Reading the interface between a minibinder and a DinB superfamily protein

The target is a DinB superfamily protein from the Bacillus cereus group, possibly one domain of it. The site is a mostly helical surface that mixes hydrophobic and polar side chains, with loops at its edges. None of the binders here has been made or tested, so all structures and effects on binding are predictions.

The target sequence is: MNFVIDKIDGLNIEFSKIVSMMNYARFTTIQAVEGLTIEELDYLYDDEANSIGMLLYHMVAIEIYYQIHTFKDREPTDTELEHWLPGVELGNLGRQKIKGNSIDYYINTLQEVRSKTIETFQSLLLPWNKV

The starting binder, 82 residues with three helices, is: MRLSLLERAEANLEIVQALDDESDDDDDGVLPPLQYIFMAQSLAQIALLLQIENPGDPEPAREVTKISREMTKEAARRIRRR

Modelled complex:
Amino acid sequence: MNFVIDKIDGLNIEFSKIVSMMNYARFTTIQAVEGLTIEELDYLYDDEANSIGMLLYHMVAIEIYYQIHTFKDREPTDTELEHWLPGVELGNLGRQKIKGNSIDYYINTLQEVRSKTIETFQSLLLPWNKV
Amino acid sequence: MRLSLLERAEANLEIVQALDDESDDDDDGVLPPLQYIFMAQSLAQIALLLQIENPGDPEPAREVTKISREMTKEAARRIRRR
Repeated sequence: MNFVIDKIDGLNIEFSKIVSMMNYARFTTIQAVEGLTIEELDYLYDDEANSIGMLLYHMVAIEIYYQIHTFKDREPTDTELEHWLPGVELGNLGRQKIKGNSIDYYINTLQEVRSKTIETFQSLLLPWNKV
Repeated sequence: MRLSLLERAEANLEIVQALDDESDDDDDGVLPPLQYIFMAQSLAQIALLLQIENPGDPEPAREVTKISREMTKEAARRIRRR
């Protein structure tokens, strides 16, 4: 099965499995939303709904929170919260802040955050026998 | 019969939950928080797919999204406890 290629370069097998499953889920997410217009991404069924755009931004915000807490070993700053809290909490704040973005914005942002997660894992989990 | 995207996302969540149950959570500084974030991501994907497949009934997606938010906060709490 090509689902897991022994391991991703610089990651052990357990991390490689988790990251591979996350990448697969990302691929299927992008497949499901590819081609949506801003109107479709912003659509709210009612005043308590989450739009598709909000859910995509939520995925970004989850991963950003993980990066800050795990890789930077701290809580988010106030500036970081201003940017990411609408994606983490959603609700009225999310509906107010997360709108008017193209599908390309969400796809590119999702891919950028994932690349940074993987890059950082590779950096942290490699032996750091600096020459 | 091939599984739908939603069925595949739900299967991934079950795998992630099984990994969390196996890993005994007290002393691993990186892997348990990653499992929680993957659970939050898997739940977010399930919510997205529920919303796309059921545009006239937002309640299932809302309930799953609530759990995704809670898992995100729980991951942060576990990291800080270390």

Each trial changes the baseline, the best binder so far.

Suppose you are deciding whether to order V30D. The binder's loop residue Val30 only grazes target Tyr66. Is the variant predicted to bind better or worse? Better, by prediction, so it becomes the baseline. Asp30 makes no steady contact, but binder Pro32 now meets target Trp128 and Asn129, and binder Pro33 meets Val131. The benefit may be indirect, with a solvent-friendly aspartate letting the loop settle against the target's tail.

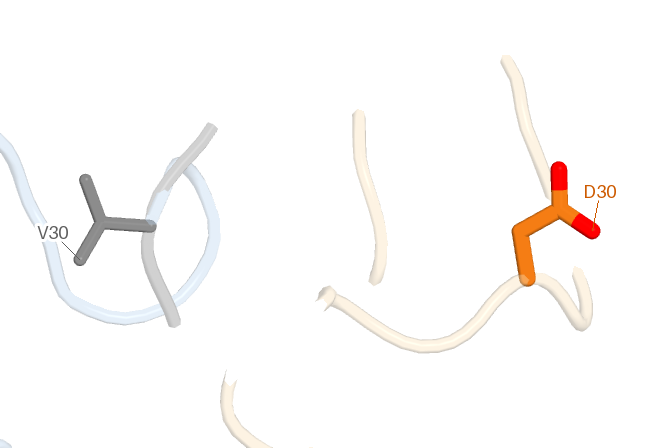
V30D, with the old binder laid onto the new pose and no target residue near enough to draw; close-ups show old side chains gray, new ones orange and target residues blue. Throughout, dashed lines are the polar contacts of just the one model drawn; the description keeps to bonds found in a majority of the models.

Would ordering Q45N be expected to give a better binder? Gln45, in the binder's second helix, rests on target Ala25 and hydrogen-bonds to its backbone, Thr28 and Thr29. No, predicted binding is worse. Asn45 keeps those bonds and touches target Met59, but the binder's prolines lose their new contacts. The shorter amide may shift the pose at the loop's expense in this setting.

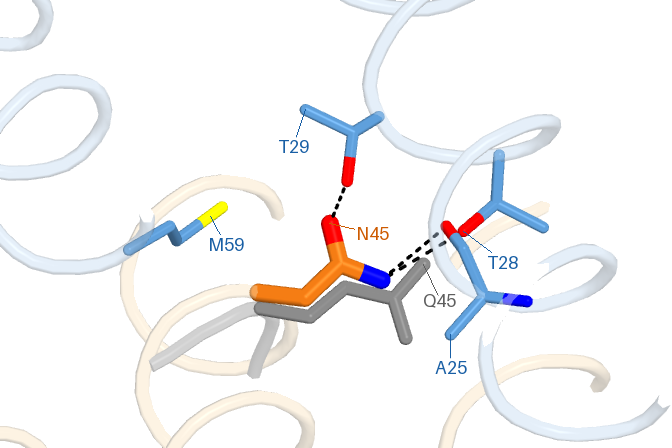
Q45N with target Ala25, Thr28, Thr29 and Met59.

Does M1I+D24L+R82Y improve, impair or maintain predicted binding? Binder Met1, Asp24 and Arg82 lie outside the helices, without steady target contacts. It is expected to impair binding greatly. The replacements make no steady contacts either, and the prolines again leave the target's tail. The contacts do not explain so large a drop.

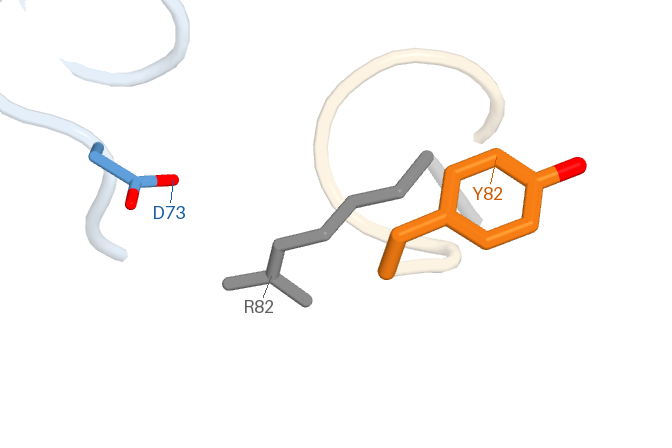
R82Y with target Asp73.

Is I52M+V64F+I67E expected to bind better or worse? Binder Ile52 touches target Ala32 and the target's own Ile52, while third-helix Val64 and Ile67 have no steady partner. Neither: the prediction is about the same, and the baseline stays. Met52 keeps both partners, and Phe64 and Glu67 find none, which suggests that the interface has little use for the latter two positions.

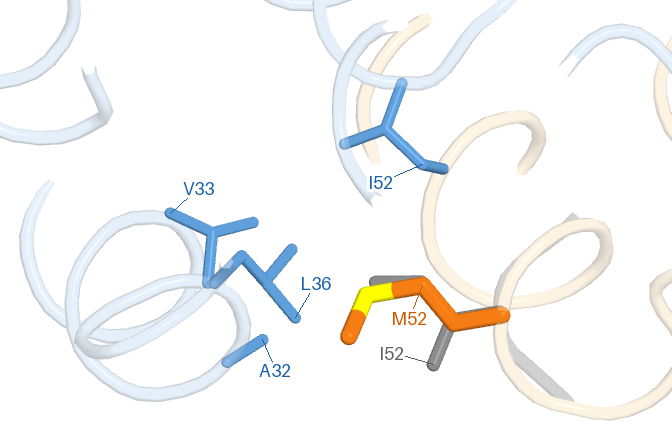
I52M with target Ala32, Val33, Leu36 and Ile52.

Is P33I predicted to be a better binder to order? Pro33 opens the binder's second helix and leans on target Val131. No, it is predicted to be equivalent and is not kept. Ile33 turns to target Tyr66 and the preceding loop gains contacts, but binder Leu34 loses its backbone hydrogen bond with Val131. Gains and losses may cancel.

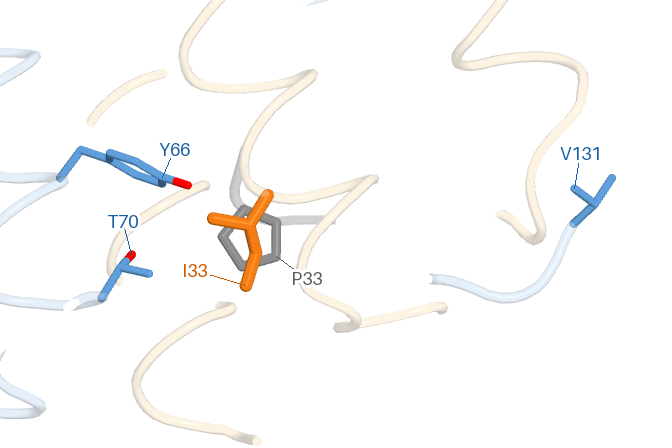
P33I with target Tyr66, Thr70 and Val131.

What would you estimate for Q35M+Q45N+I52L, all in the binder's second helix? Gln35 touches target Trp128, Gln45 bonds to Ala25, Thr28 and Thr29, and Ile52 meets target Ala32 and Ile52. It is predicted to improve binding, and becomes the baseline. Met35 lies against target Ile18 and Met21, a hydrophobic patch that suits methionine. Asn45 bonds to both threonines and touches Met59, while Leu52 keeps the old partners. Binder Asn12 also gains a hydrogen bond to the backbone of target Met21. No single change can take the credit, and since Q45N alone fared worse, its effect may depend on its companions.

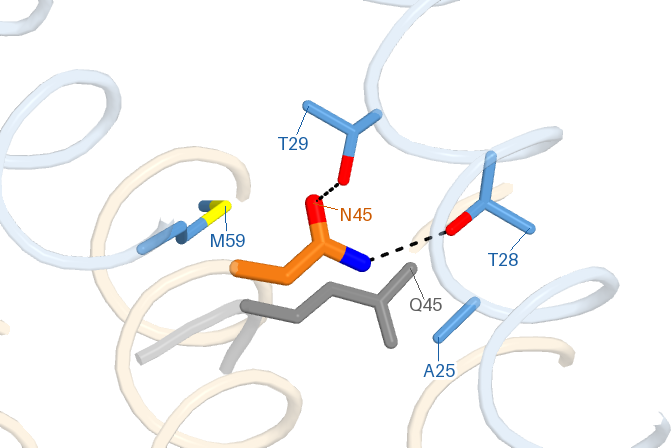
Q45N with target Ala25, Thr28, Thr29 and Met59.

If you order I37L, is it expected to bind better or worse? Ile37, in the binder's second helix, sits against target Ile62 and Tyr66. Worse; predicted binding drops. Leu37 adds target Met22 and Glu63, but binder Leu34 loses Phe15 and binder Pro32 loses Val131. Moving the side chain's branch point may unsettle its neighbours, so touching more need not mean fitting better.

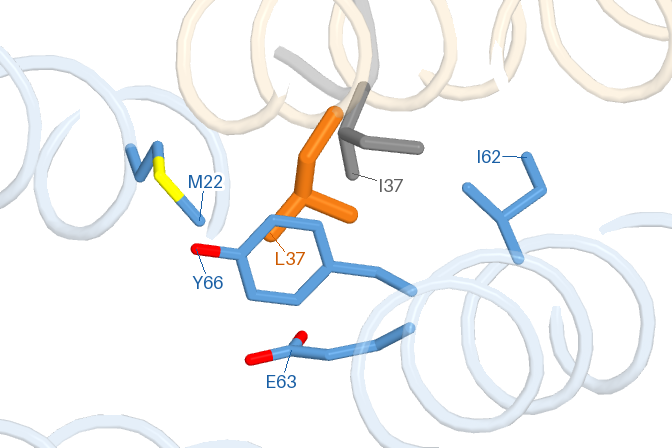
I37L with target Met22, Ile62, Glu63 and Tyr66.

Would ordering R8Q+Q41E+I79L be expected to give a better binder? Binder Arg8 lies along target Tyr24, and binder Ile79 touches Tyr66 and His69. Gln41, in the binder's central helix, touches target Met59 and Ile62 and hydrogen-bonds to the Met59 backbone, Glu63 and Arg114. No, the prediction is far worse. Gln8 moves to target Thr28, and Leu79 keeps only His69. Glu41 forms salt bridges with target Arg26 and Arg114, but cannot donate hydrogen bonds as an amide does, and sits near the like charge of Glu63. That is a plausible cost, though it is not isolated here.

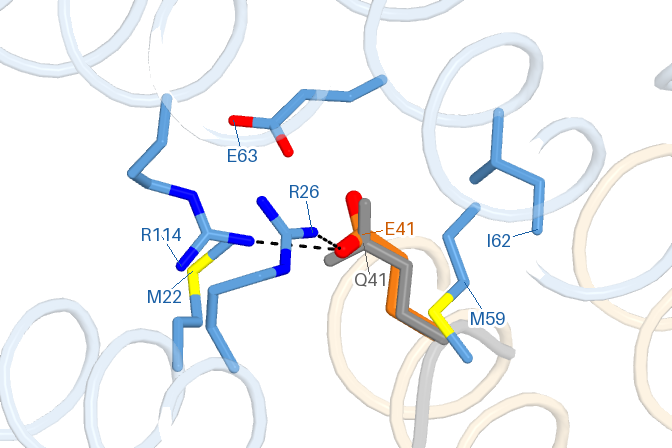
Q41E with target Met22, Arg26, Met59, Ile62, Glu63 and Arg114.

Will I37L+A75M+A76I improve, impair or maintain modelled binding? Binder Ile37 meets target Ile62 and Tyr66, and third-helix Ala75 and Ala76 have no steady contacts. It is expected to maintain binding, leaving the baseline in place. Leu37 sits as it did alone, Met75 reaches target Tyr66, and Ile76 reaches Tyr65 and His69. Together, the larger side chains may offset the cost of Leu37 by covering this aromatic patch.

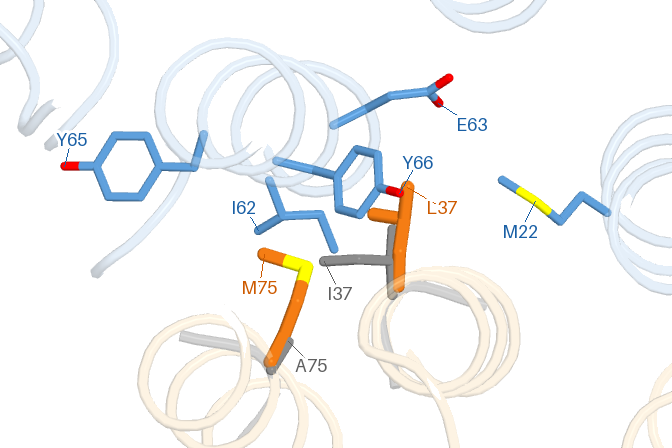
I37L and A75M with target Met22, Ile62, Glu63, Tyr65 and Tyr66.

Is L48F+L52M+R69M predicted to bind better or worse? Binder Leu48 nestles among target Val33, Ile52, Leu55 and Leu56, binder Leu52 meets target Ala32 and Ile52, and binder Arg69 bonds to the Glu89 backbone. Much worse, by prediction. Phe48 trades target Ile52 and Leu56 for Thr29 and Ala32, Met52 loses Ala32, and Met69 touches Glu89 without bonding. An oversized ring or the lost bond could be responsible; methionine at 52 was tolerated in an earlier combination.

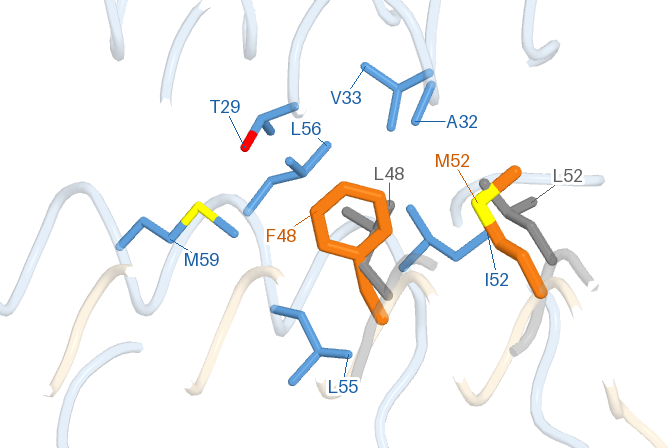
L48F and L52M with target Thr29, Ala32, Val33, Ile52, Leu55, Leu56 and Met59.

Would R8Q+N12M+P33I be an upgrade? In the binder's first helix, Arg8 and Asn12 touch target Tyr24, and Asn12 bonds to the Met21 backbone. Binder Pro33 meets target Val131. No, it is predicted to bind far worse. Gln8 only brushes target Thr28, Met12 moves to Ala25, and Ile33 turns to Tyr66. Binder Leu5 and Ile15 lose contacts too, suggesting that the first helix has slipped.

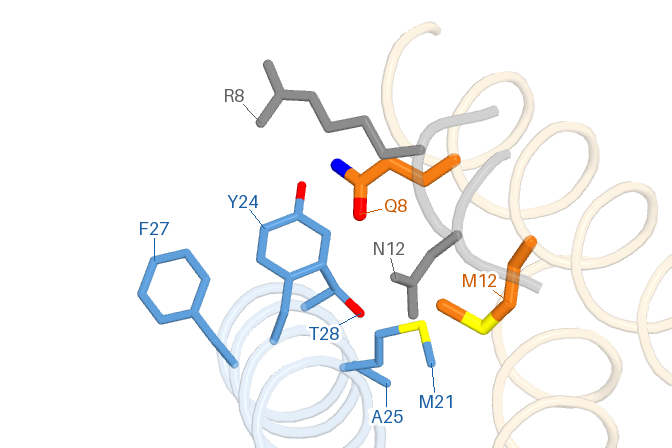
N12M and R8Q with target Met21, Tyr24, Ala25, Phe27 and Thr28.

How would you expect N12A+Q41E+R82E to affect binding? Binder Asn12 holds target Met21 and Tyr24, and binder Gln41 bonds to Met59, Glu63 and Arg114. In this baseline, binder Arg82 bonds to target Thr70 and the Lys130 backbone. It is predicted to impair binding severely. Ala12 has no steady contact, Glu82 hardly reaches target Lys130, and Glu41 again gains salt bridges while sitting close to Glu63. Hydrogen bonds vanish at each changed position, so the cost may be shared.

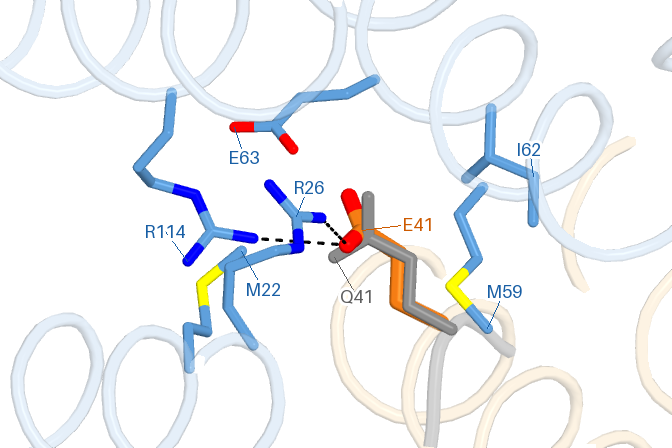
Q41E with target Met22, Arg26, Met59, Ile62, Glu63 and Arg114.

Is F38W+Q41S+R69A expected to bind better or worse? Binder Phe38 covers target Met21 and Met22, binder Gln41 bonds to Met59, Glu63 and Arg114, and binder Arg69 bonds to Glu89. Worse; modelled binding falls. Trp38 adds target Ile18, but Ser41 and Ala69 make only glancing contact. Both are probably too short to replace the lost bonds, and the tryptophan's own effect is unknown.

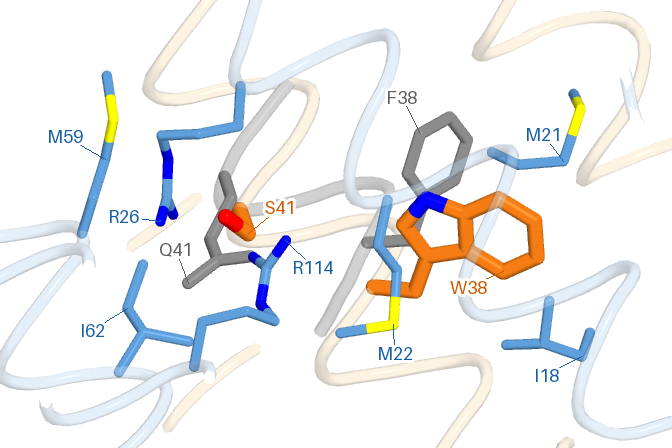
Q41S and F38W with target Ile18, Met21, Met22, Arg26, Met59, Ile62 and Arg114.

Would ordering N12M alone be expected to give a better binder? Binder Asn12 touches target Tyr24 and bonds to the Met21 backbone. No, the prediction is worse. Met12 finds no steady partner, and binder Leu5 loses target Thr28, Gln31 and Ala32. The asparagine's hydrogen bond may help position the first helix.

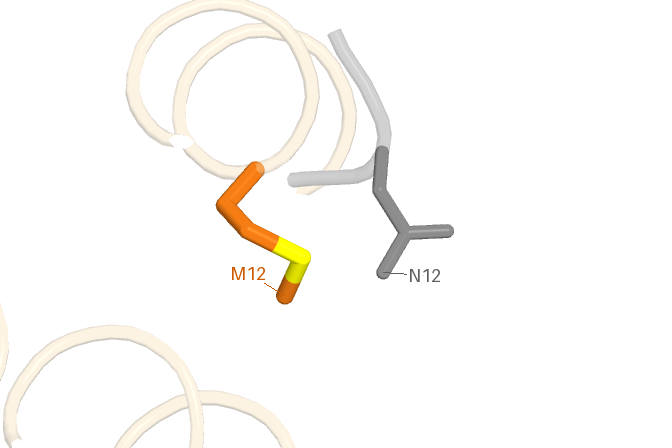
N12M, with the old binder laid onto the new pose and no target residue near enough to draw.

Does N12D, which keeps the size of binder Asn12 beside target Met21 and Tyr24, improve, impair or maintain computed binding? The prediction is that it impairs it. Asp12 just grazes target Ala25. Like methionine and alanine, a charged aspartate has no side-chain donor for a backbone carbonyl, which suggests that size alone is not enough here.

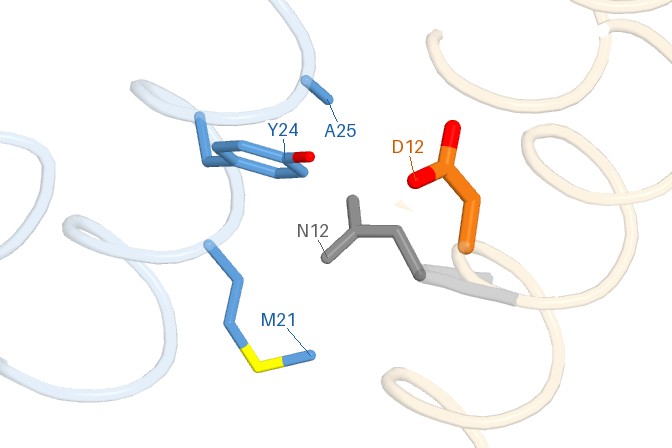
N12D with target Met21, Tyr24 and Ala25.

Is L5H+P32A+I37L predicted to bind better or worse? Binder Leu5 rests on target Thr28, Gln31 and Ala32, binder Pro32 on Val131, and binder Ile37 on Ile62 and Tyr66. Worse, in the prediction. His5 keeps target Thr28 and bonds to Gln31, binder Ala32 shifts to Trp128 and Asn129, and Leu37 sits as before. Binder Asn12 loses its hold. Since I37L alone was also worse, the other changes cannot be judged separately.

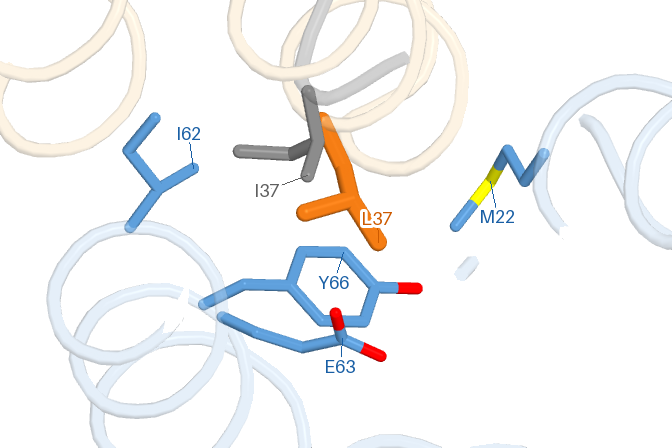
I37L with target Met22, Ile62, Glu63 and Tyr66.

Would ordering L34R+L49N+P58A be expected to give a better binder? Binder Leu34 lies among target Phe15, Ile18, Met22, Tyr66 and Val131, sharing a backbone hydrogen bond with Val131. Binder Leu49 skims target Thr28 and Ala32, and binder Pro58 touches Tyr45. No, predicted binding is worse. Arg34 bonds to the backbones of target Trp128 and Val131 but loses Met22, Asn49 scarcely meets Ala32, and Ala58 moves to target Ala49. Placing a charge in a hydrophobic pocket is one possible cost.

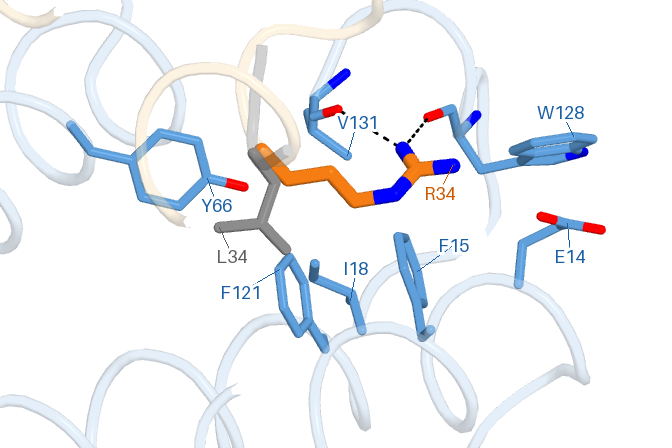
L34R with target Glu14, Phe15, Ile18, Tyr66, Phe121, Trp128 and Val131.

The best design carries V30D+Q35M+Q45N+I52L. It is predicted to bind far better than the starting binder, with a confidently modelled interface.

Its sequence is: MRLSLLERAEANLEIVQALDDESDDDDDGDLPPLMYIFMAQSLANIALLLQLENPGDPEPAREVTKISREMTKEAARRIRRR

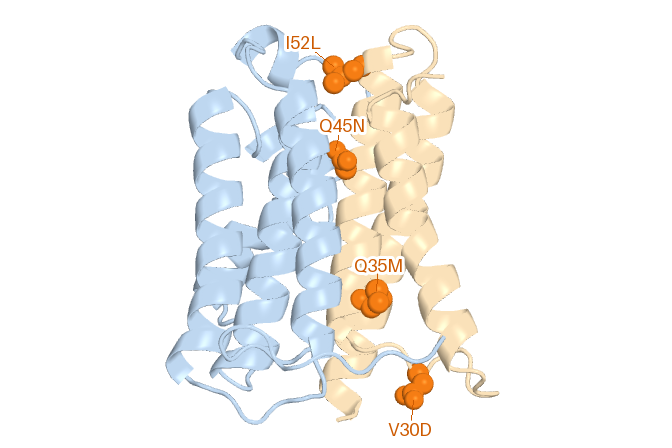
The final complex, with the target pale blue, the binder pale orange and side chains that differ from the start as orange spheres.

For this target, the predictions favor a central binder helix with hydrophobic ends and a polar middle. Leu34, Met35, Ile37 and Phe38 cover the patch formed by target Phe15, Ile18, Met21, Met22, Ile62 and Tyr66, while Leu48 and Leu52 cover the one around target Ala32, Val33, Ile52 and Leu55. Between these patches, the predictions favor neutral amides: Gln41 toward target Met59, Glu63 and Arg114, and Asn45, alongside Met35 and Leu52, toward Thr28 and Thr29.

On the flanks, they favor aspartate over valine at binder position 30 and an amide at 12 for the target's Met21 backbone. The best design also keeps Leu5 and Arg8 against the same target helix, with Arg69 and Arg82 supplying hydrogen bonds on the other side. The predictions argue against methionine or aspartate at 12 and leucine alone at 37. Less certainly, because these came in combinations, they discourage an acid or short side chain at 41, a charge at 34, a bulky ring at 48, and removing the arginines at 8, 69 and 82.